The target was a ChrR-like cupin domain-containing protein from Myxococcia: MATYTSDKSYTAQTEDMPWACAPTAGISFKSLRFDPLTGAGAVLIHMTPNSVYPRHIAHGGMDLLVVDGSVTYIGSLVGRGGFIHVPPGTEHEPTSASGCVLYATFAGKVENLHNLWSPRAPAAG

The starting binder was a nanobody, numbered here sequentially along its chain: QVQLQESGGGLVQAGGSLRLSCAASGRTSSIEAMGWFRQAPGTEREFVAAINRRFGVTYYADSVKGRFTISIDKAKNTVYLQMNSLKPEDTAVYYCAALGQEWVFDREWYWGQGTQVTVSS

Structure prediction before any mutation:
């Protein structure tokens, strides 16, 4: 069992953080918190207009808040201030026609279902 | 890719101190955290300590909390492990580790070659 945790509080002005580009076109992110032993964390995600976040599974579930723009999740259009709860083990592939910024928090590992991982090329799964 | 170079291991008497260093090179902009794991013969590699590069948040295994201190020099991408009050049970190969964030949710550990720490009674 994980036997560590930092208790240090911190703050961040996210506008002062650079966006990191994901390998998938149209996706960038800012990591706000990540527990290296459990995989739990929090992230801002920027999706450009007409982008799709590749299908994935949130093993610890995921909550999302739409910070800006809108996102389509399982046929529902969710705009600024909108909330999405993703139960543990759920596959999802959100899309954004308008572009958006999402705040996401997750309680465990998030697994990509397409082999989009790799700084060299998508690795065969 | 990320390359890690460790230094500072050696032989020390129980109650003594050692300081380990690890410098990262290569694609260091993806590094979210750096830290240390250790492995004694006949055991699995175990977590020792880590530090988040951006926010400075530290993590310690319970077995070393209060005795070991991790720190980072972000400009040099170098992590340090100050090991005080060393015990024979701390004897192990110590591996520097870097946690690279290559994708929004997933990370990959990169490993150094290891440095031996031996604590004699």
């Amino acid at each position: 069992m994980a036997t560590y945790t930092s208790d240090k509080s911190y703050t961040a002005q996210t506008e002062d953080m650079p966006w990191a580009c994901a390998p998938t076109a149209g996706i960038s992110f800012k990591s706000l918190r990540f527990d290296p032993l459990t995989g739990a964390g929090a992230v801002l995600i920027h999706m450009t207009p007409n982008s799709v976040y590749p299908r994935h599974i949130a093993h610890g579930g995921m909550d999302l808040l739409v910070v800006d723009g809108s996102v389509t999740y399982i046929g529902s259009l969710v705009g600024r201030g909108g909330f999405i709860h993703v139960p543990p083990g759920t596959e999802h592939e959100p899309t954004s026609a308008s572009g958006c910024v999402l705040y996401a928090t997750f309680a465990g590992k998030v697994e990509n279902l397409h082999n989009l991982w790799s700084p060299r090329a998508p690795a065969a799964g | 890719q990320v390359q890690l170079q460790e230094s500072g291991g050696g032989l020390v008497q129980a109650g003594g101190s050692l300081r380990l260093s690890c410098a990262a090179s290569g694609r260091t902009s993806s590094i979210e955290a750096m830290g240390w794991f250790r492995q004694a013969p006949g055991t699995e590699r175990e977590f020792v300590a880590a530090i988040n590069r951006r926010f400075g948040v530290t993590y310690y295994a319970d077995s070393v909390k209060g005795r070991f201190t991790i720190s980072i020099d972000k400009a040099k991408n170098t992590v340090y492990l100050q090991m005080n009050s060393l015990k024979p049970e701390d004897t192990a190969v110590y591996y520097c580790a870097a946690l690279g964030q290559e994708w929004v949710f997933d990370r990959e550990w990169y490993w150094g070659q290891g440095t031996q720490v031996t604590v004699s009674s």

The site combined a sheet of target strands with the loops around it. The nanobody's CDR3 reached a largely hydrophobic pocket lined by target V43, I45, Y53, M62, F106 and V110, while CDR2 lay along the target's N-terminal stretch, from Y4 to M17. Between them, CDR1 and CDR3 met target S31 and F34. All structures and binding effects here are model predictions, and experiments might show something different.

## Mutant 1: R27S

Binder R27, in CDR1, only grazed target P119. Changing it to serine left predicted binding essentially unchanged. S27 made no lasting contact, suggesting that this peripheral position contributed little. The starting design remained the template, the best design so far and the basis for the next mutant.

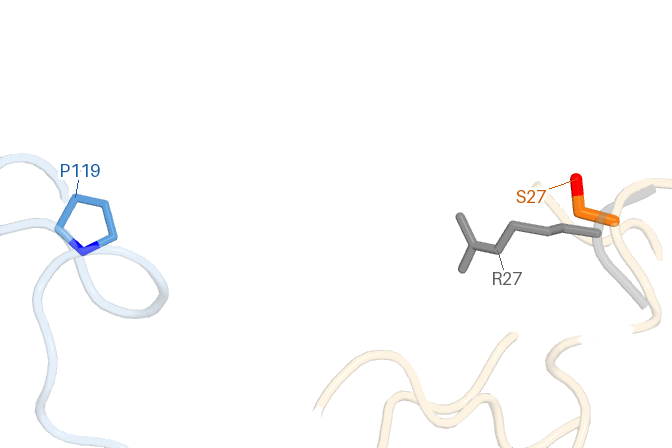
R27S near target P119, with the old side chain gray, the new one orange and target residues blue. These views use one predicted model apiece and draw its polar contacts as dashes; only those that persist from model to model count as bonds in the text.

## Mutant 2: N52L/R54Q/E102L

In CDR2, N52 had no stable contact and R54 rested on target M17; in CDR3, E102 lay against target W117. The mutant was predicted to boost binding and became the template. L52 now packed against target F34 and P36, while Q54 and L102 made only glancing contacts and binder R107 lost its hydrogen bond to target S31. Leucine's new nonpolar contact was a plausible source of the gain, though it was not tested alone.

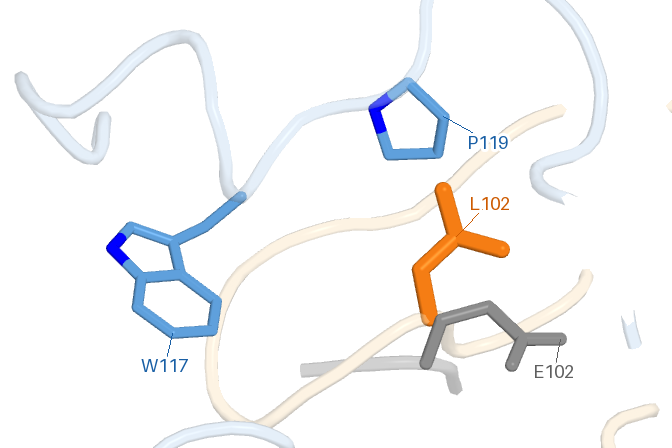
E102L with target W117 and P119.

## Mutant 3: L52V/Q54I/D106H

Binder L52 sat on target F34 and P36, Q54 brushed target M17, and D106 in CDR3 hydrogen-bonded to target N112. This mutant came out behind in the prediction. The shorter V52 scarcely reached F34, I54 had no steady partner, and H106 lost the hydrogen bond. Reduced packing and the missing polar link may both have mattered.

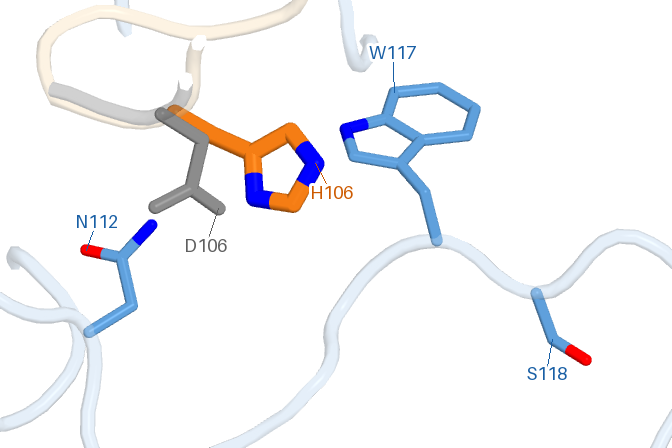
D106H with target N112, W117 and S118.

## Mutant 4: T58D/Y59H/L99I

In CDR2, T58 skimmed target T5 and S6, while Y59 touched target Y4, D35 and P36 and hydrogen-bonded to the backbone of F34. CDR3's L99 covered target F34 and P36. The changes were expected to reduce affinity sharply. D58 lost contact, H59 touched only Y4 and S6, and I99 kept only P36. Weaker coverage of the target's F34 and P36 patch was a likely cost.

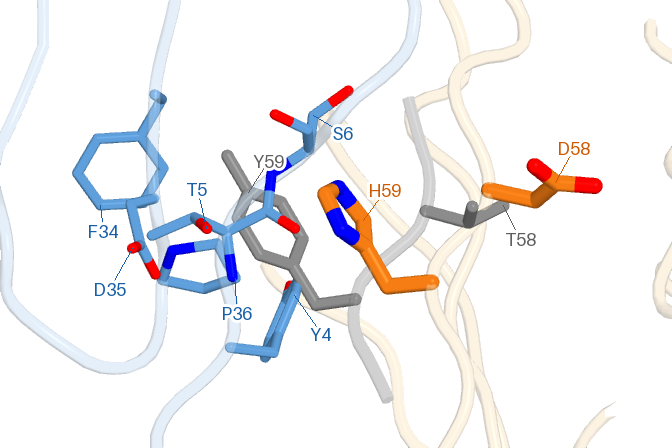
Y59H and T58D with target Y4, S6, F34 and P36.

## Mutant 5: E32F/A33T/R107F

In CDR1, E32 hydrogen-bonded to target S31 and touched F34, while A33 had no steady contact. CDR3's R107 also lay against target F34. The result was a predicted gain, and all three changes entered the template.

F32 spread across target S31, L32, R33 and F34, F107 kept the F34 contact, and T33 hydrogen-bonded to target Y4. The pose shifted: framework residues F37 and F47 met target M1 and T3, binder A50 met Y4, and binder Y59 gave up its backbone hydrogen bond. Aromatic rings probably suited the greasy surface around F34 better than charged side chains did.

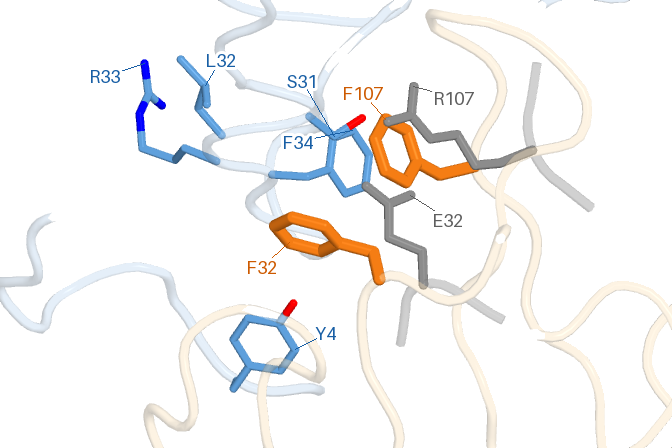
E32F and R107F with target Y4 and S31 through F34.

## Mutant 6: F55L/L99V/F105L

CDR2's F55 nestled among target Y10, A12, M17 and L32. Binder L99 covered target F34 and P36, and CDR3's F105 filled the pocket at target Y53, M62, F106 and V110. Shrinking all three was predicted to diminish binding greatly. No reliable pose emerged, so contacts could not explain the loss, though smaller side chains may have left these surfaces underfilled.

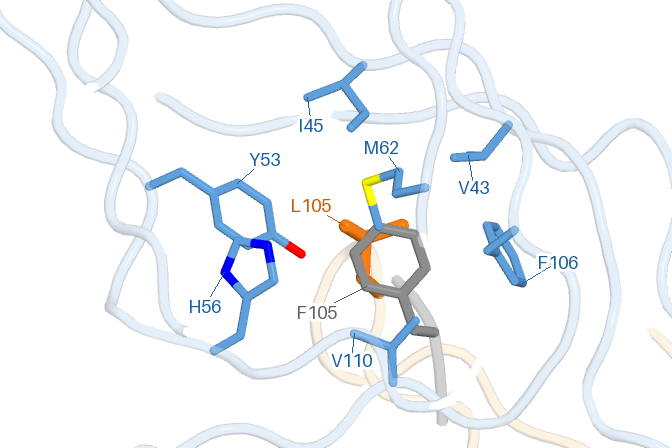
F105L with target V43, Y53, M62, F106 and V110.

## Mutant 7: F32W/L52F/F107Y

Binder F32 spanned target S31 through F34, L52 now lay on target Y4 and Y10, and F107 touched target F34. Enlarging them was expected to hurt considerably. W32 kept only S31 and R33, F52 kept only Y10, and Y107 stayed on F34. The bigger side chains at 32 and 52 reached less of the target, suggesting that shape mattered more than bulk.

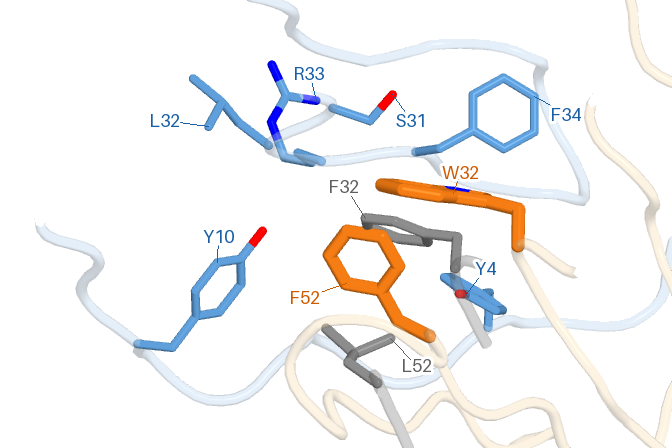
F32W and L52F with target Y4, Y10 and S31 through F34.

## Mutant 8: F32E/L102E/F107R

These changes restored starting residues where binder F32 and F107 shared target F34 and L102 grazed target P23 and W117. The mutant came out far behind in the prediction. E32 regained its hydrogen bond to target S31, E102 touched W117 and R107 touched F34, but binder T33 lost target Y4. Threonine evidently could not hold that contact unaided and may have relied on the surrounding hydrophobic packing.

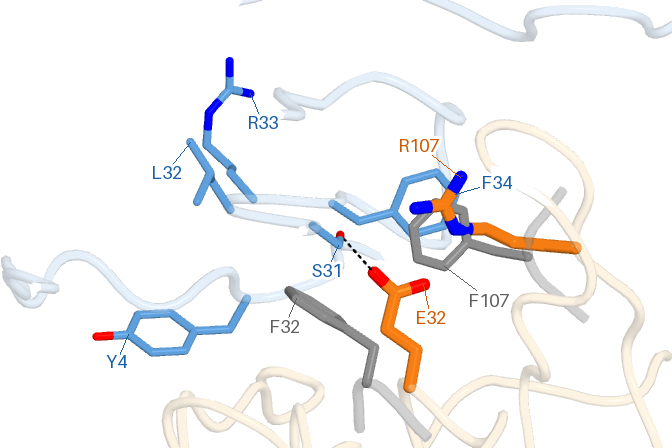
F32E and F107R with target Y4 and S31 through F34.

## Mutant 9: Q101R/F105W/W109F

Within CDR3, Q101 touched target F29 and hydrogen-bonded to S31, F105 occupied the pocket, and W109 contacted target M1 and P36. A large predicted loss followed. R101 lost the hydrogen bond and F109 lost M1. W105 stayed in the pocket, trading target V43 for H56 and a hydrogen bond to N112, which binder W103 no longer packed against. The new contacts apparently did not make up for those given up.

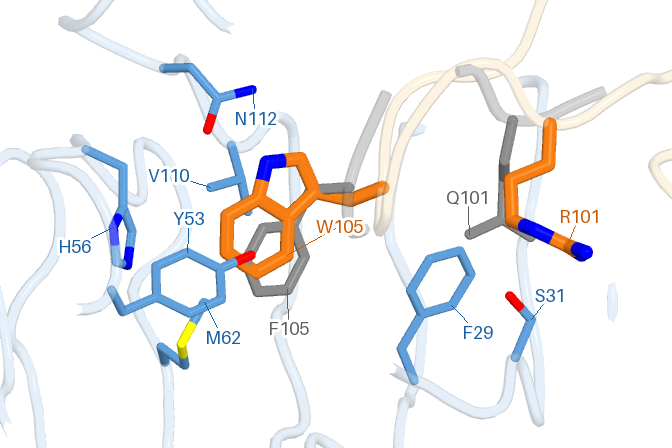
F105W and Q101R with target F29, S31, Y53, H56 and N112.

## Mutant 10: T33I

Binder T33 both packed against and hydrogen-bonded to target Y4. Isoleucine was expected to reduce affinity. I33 touched Y4 and added target P36 but had no hydroxyl for the hydrogen bond, and binder L52 slipped off Y4. This single change suggested that a small polar group served better here than added hydrophobic surface.

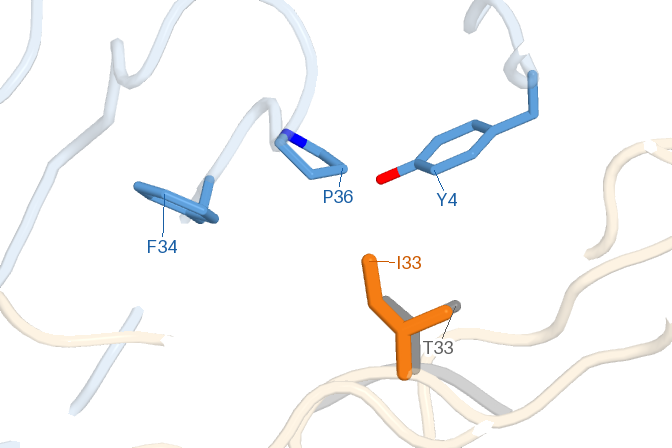
T33I with target Y4, F34 and P36.

## Mutant 11: L52V/F55R/F105I

Binder L52 and F55 shared target Y10, with F55 extending to target A12, M17 and L32, while F105 sat in the pocket. The changes were predicted to diminish binding severely, and the complex could not be modelled with confidence. As in mutant 6, both phenylalanines had been replaced, hinting that at least one was an anchor.

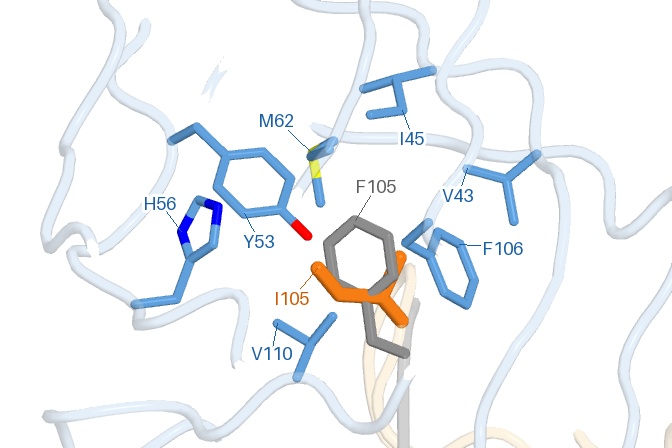
F105I with target V43, Y53, M62, F106 and V110.

## Mutant 12: W103G

CDR3's W103 lay across target A22, P23, T24, Y53, P54, N112 and L116 and hydrogen-bonded to N112. Removing its side chain was expected to enhance affinity, and the mutant became the template. G103 merely brushed target P23 and F29, while binder F105 lost target V43 and W109 lost target M1. The contacts did not explain the gain; glycine may have let the loop adopt a less strained shape.

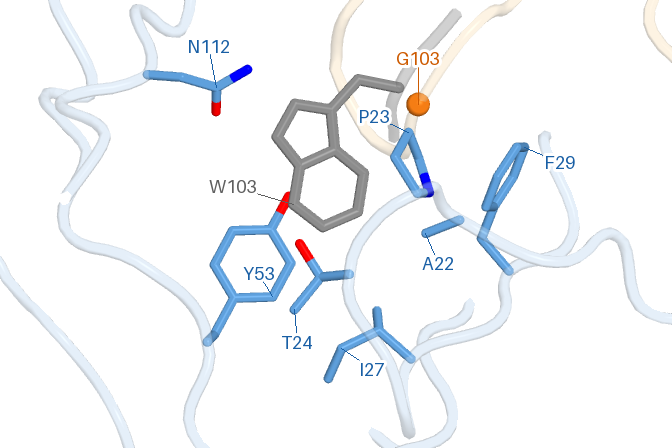
W103G with target A22, P23, T24, F29, Y53 and N112.

## Mutant 13: F32L/Y59F/L99F

Binder F32 covered target S31 through F34, Y59 ran along target Y4, S6 and K8, and L99 sat on target F34 and P36. The mutant fell well behind in the prediction. The new leucine at 32 reached only S31, F59 exchanged K8 for target T5, and F99 kept both partners. Binder T33 also lost its hydrogen bond to Y4. Hydrophobicity alone seemed insufficient at position 32.

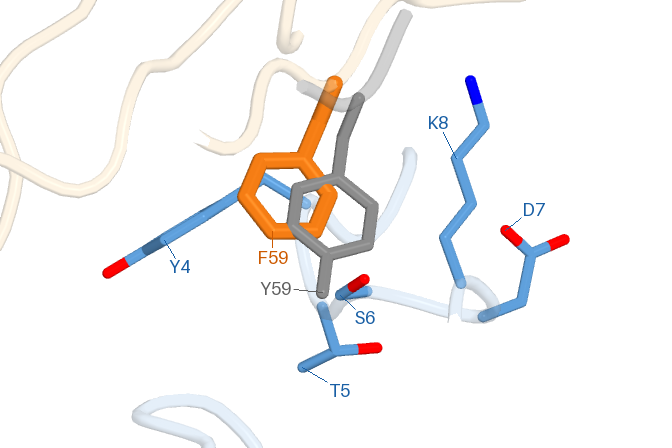
Y59F with target Y4 through K8.

## Mutant 14: F32E/L52N/V57P

Binder F32 lay on target S31 through F34, L52 bridged target Y4 and Y10, and CDR2's V57 touched target K8 and Y10. The outcome was a steep predicted loss. P57 kept its contacts, but E32 held only F34 and N52 had no stable partner. The pose shifted and binder T33 left Y4. The polar replacements probably could not sustain the packing on these aromatic target residues.

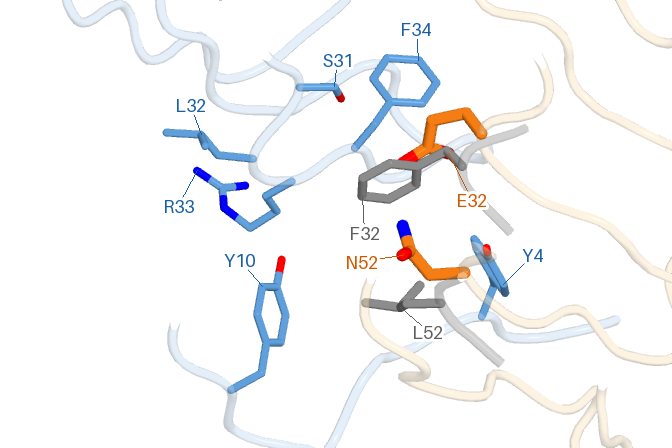
F32E and L52N with target Y4, Y10 and S31 through F34.

## Mutant 15: Y59L/L99P/F107I

Binder Y59 contacted target Y4, S6 and K8, while L99 and F107 both pressed on target F34. The changes were expected to hurt badly. In a shifted pose, L59 only skimmed target F34 and P36, P99 kept F34, and I107 moved to target W117. Binder T33 and F37 lost target Y4 and M1, so a loosened grip on the target's N-terminus probably contributed.

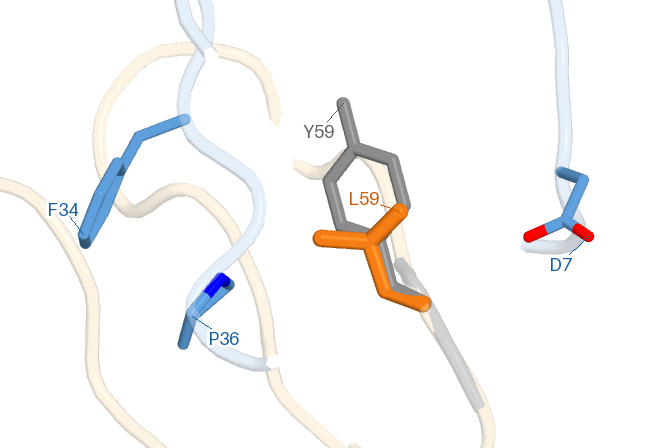
Y59L with target D7, F34 and P36, the old binder laid onto the new pose.

## Mutant 16: A50G/L99I/V104T

CDR2's A50 touched target Y4, L99 covered target F34 and P36, and CDR3's V104 packed among target F29, V43, I45 and Y53. This mutant was predicted to diminish binding substantially. I99 kept its contacts, and T104 hydrogen-bonded to Y53 but lost V43. Binder G50 and L52 no longer reached Y4, and T33 lost its hydrogen bond there. Poorer packing around Y4 and a hydroxyl in a nonpolar pocket were both plausible costs.

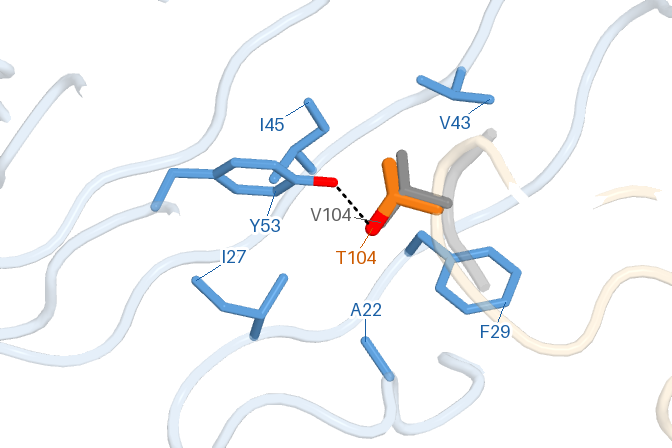
V104T with target F29, V43, I45 and Y53.

## What the predictions favored

The best design was mutant 12, carrying E32F/A33T/N52L/R54Q/E102L/W103G/R107F. It came out far ahead of the start in the prediction, with a confidently modelled interface: QVQLQESGGGLVQAGGSLRLSCAASGRTSSIFTMGWFRQAPGTEREFVAAILRQFGVTYYADSVKGRFTISIDKAKNTVYLQMNSLKPEDTAVYYCAALGQLGVFDFEWYWGQGTQVTVSS

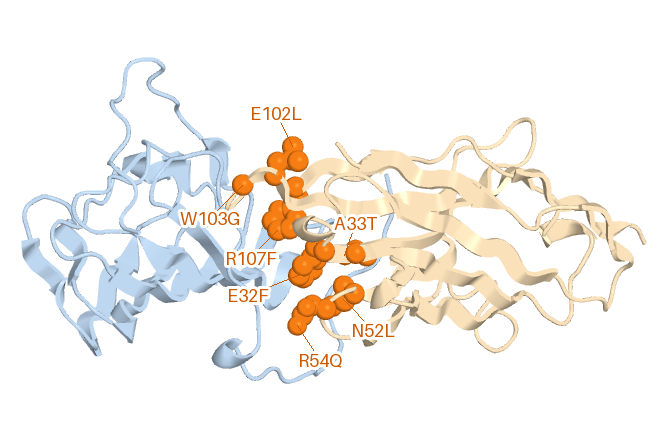
The final complex, target pale blue and binder pale orange, with side chains that differ from the start as orange spheres.

The predictions favored well-fitted hydrophobic side chains in three places: binder F32, L99 and F107 around target F34; binder A50, L52, F55 and Y59 along target Y4 to M17; and binder V104 and F105 in the pocket by target Y53. Hydrogen bonds from binder T33, Q101 and D106 to target Y4, S31 and N112 complemented that packing. Most of these preferences were inferred from combined changes, but single changes supported threonine over isoleucine at binder position 33 and glycine over tryptophan at 103.

Predicted losses accompanied restoring charge at binder positions 32 and 107, using larger or smaller side chains at 32 and 52, and replacing F55, Y59, L99 or F105. Above all, the predictions favored keeping target F34 covered and target Y4 held, and avoiding bulk added merely to touch more surface.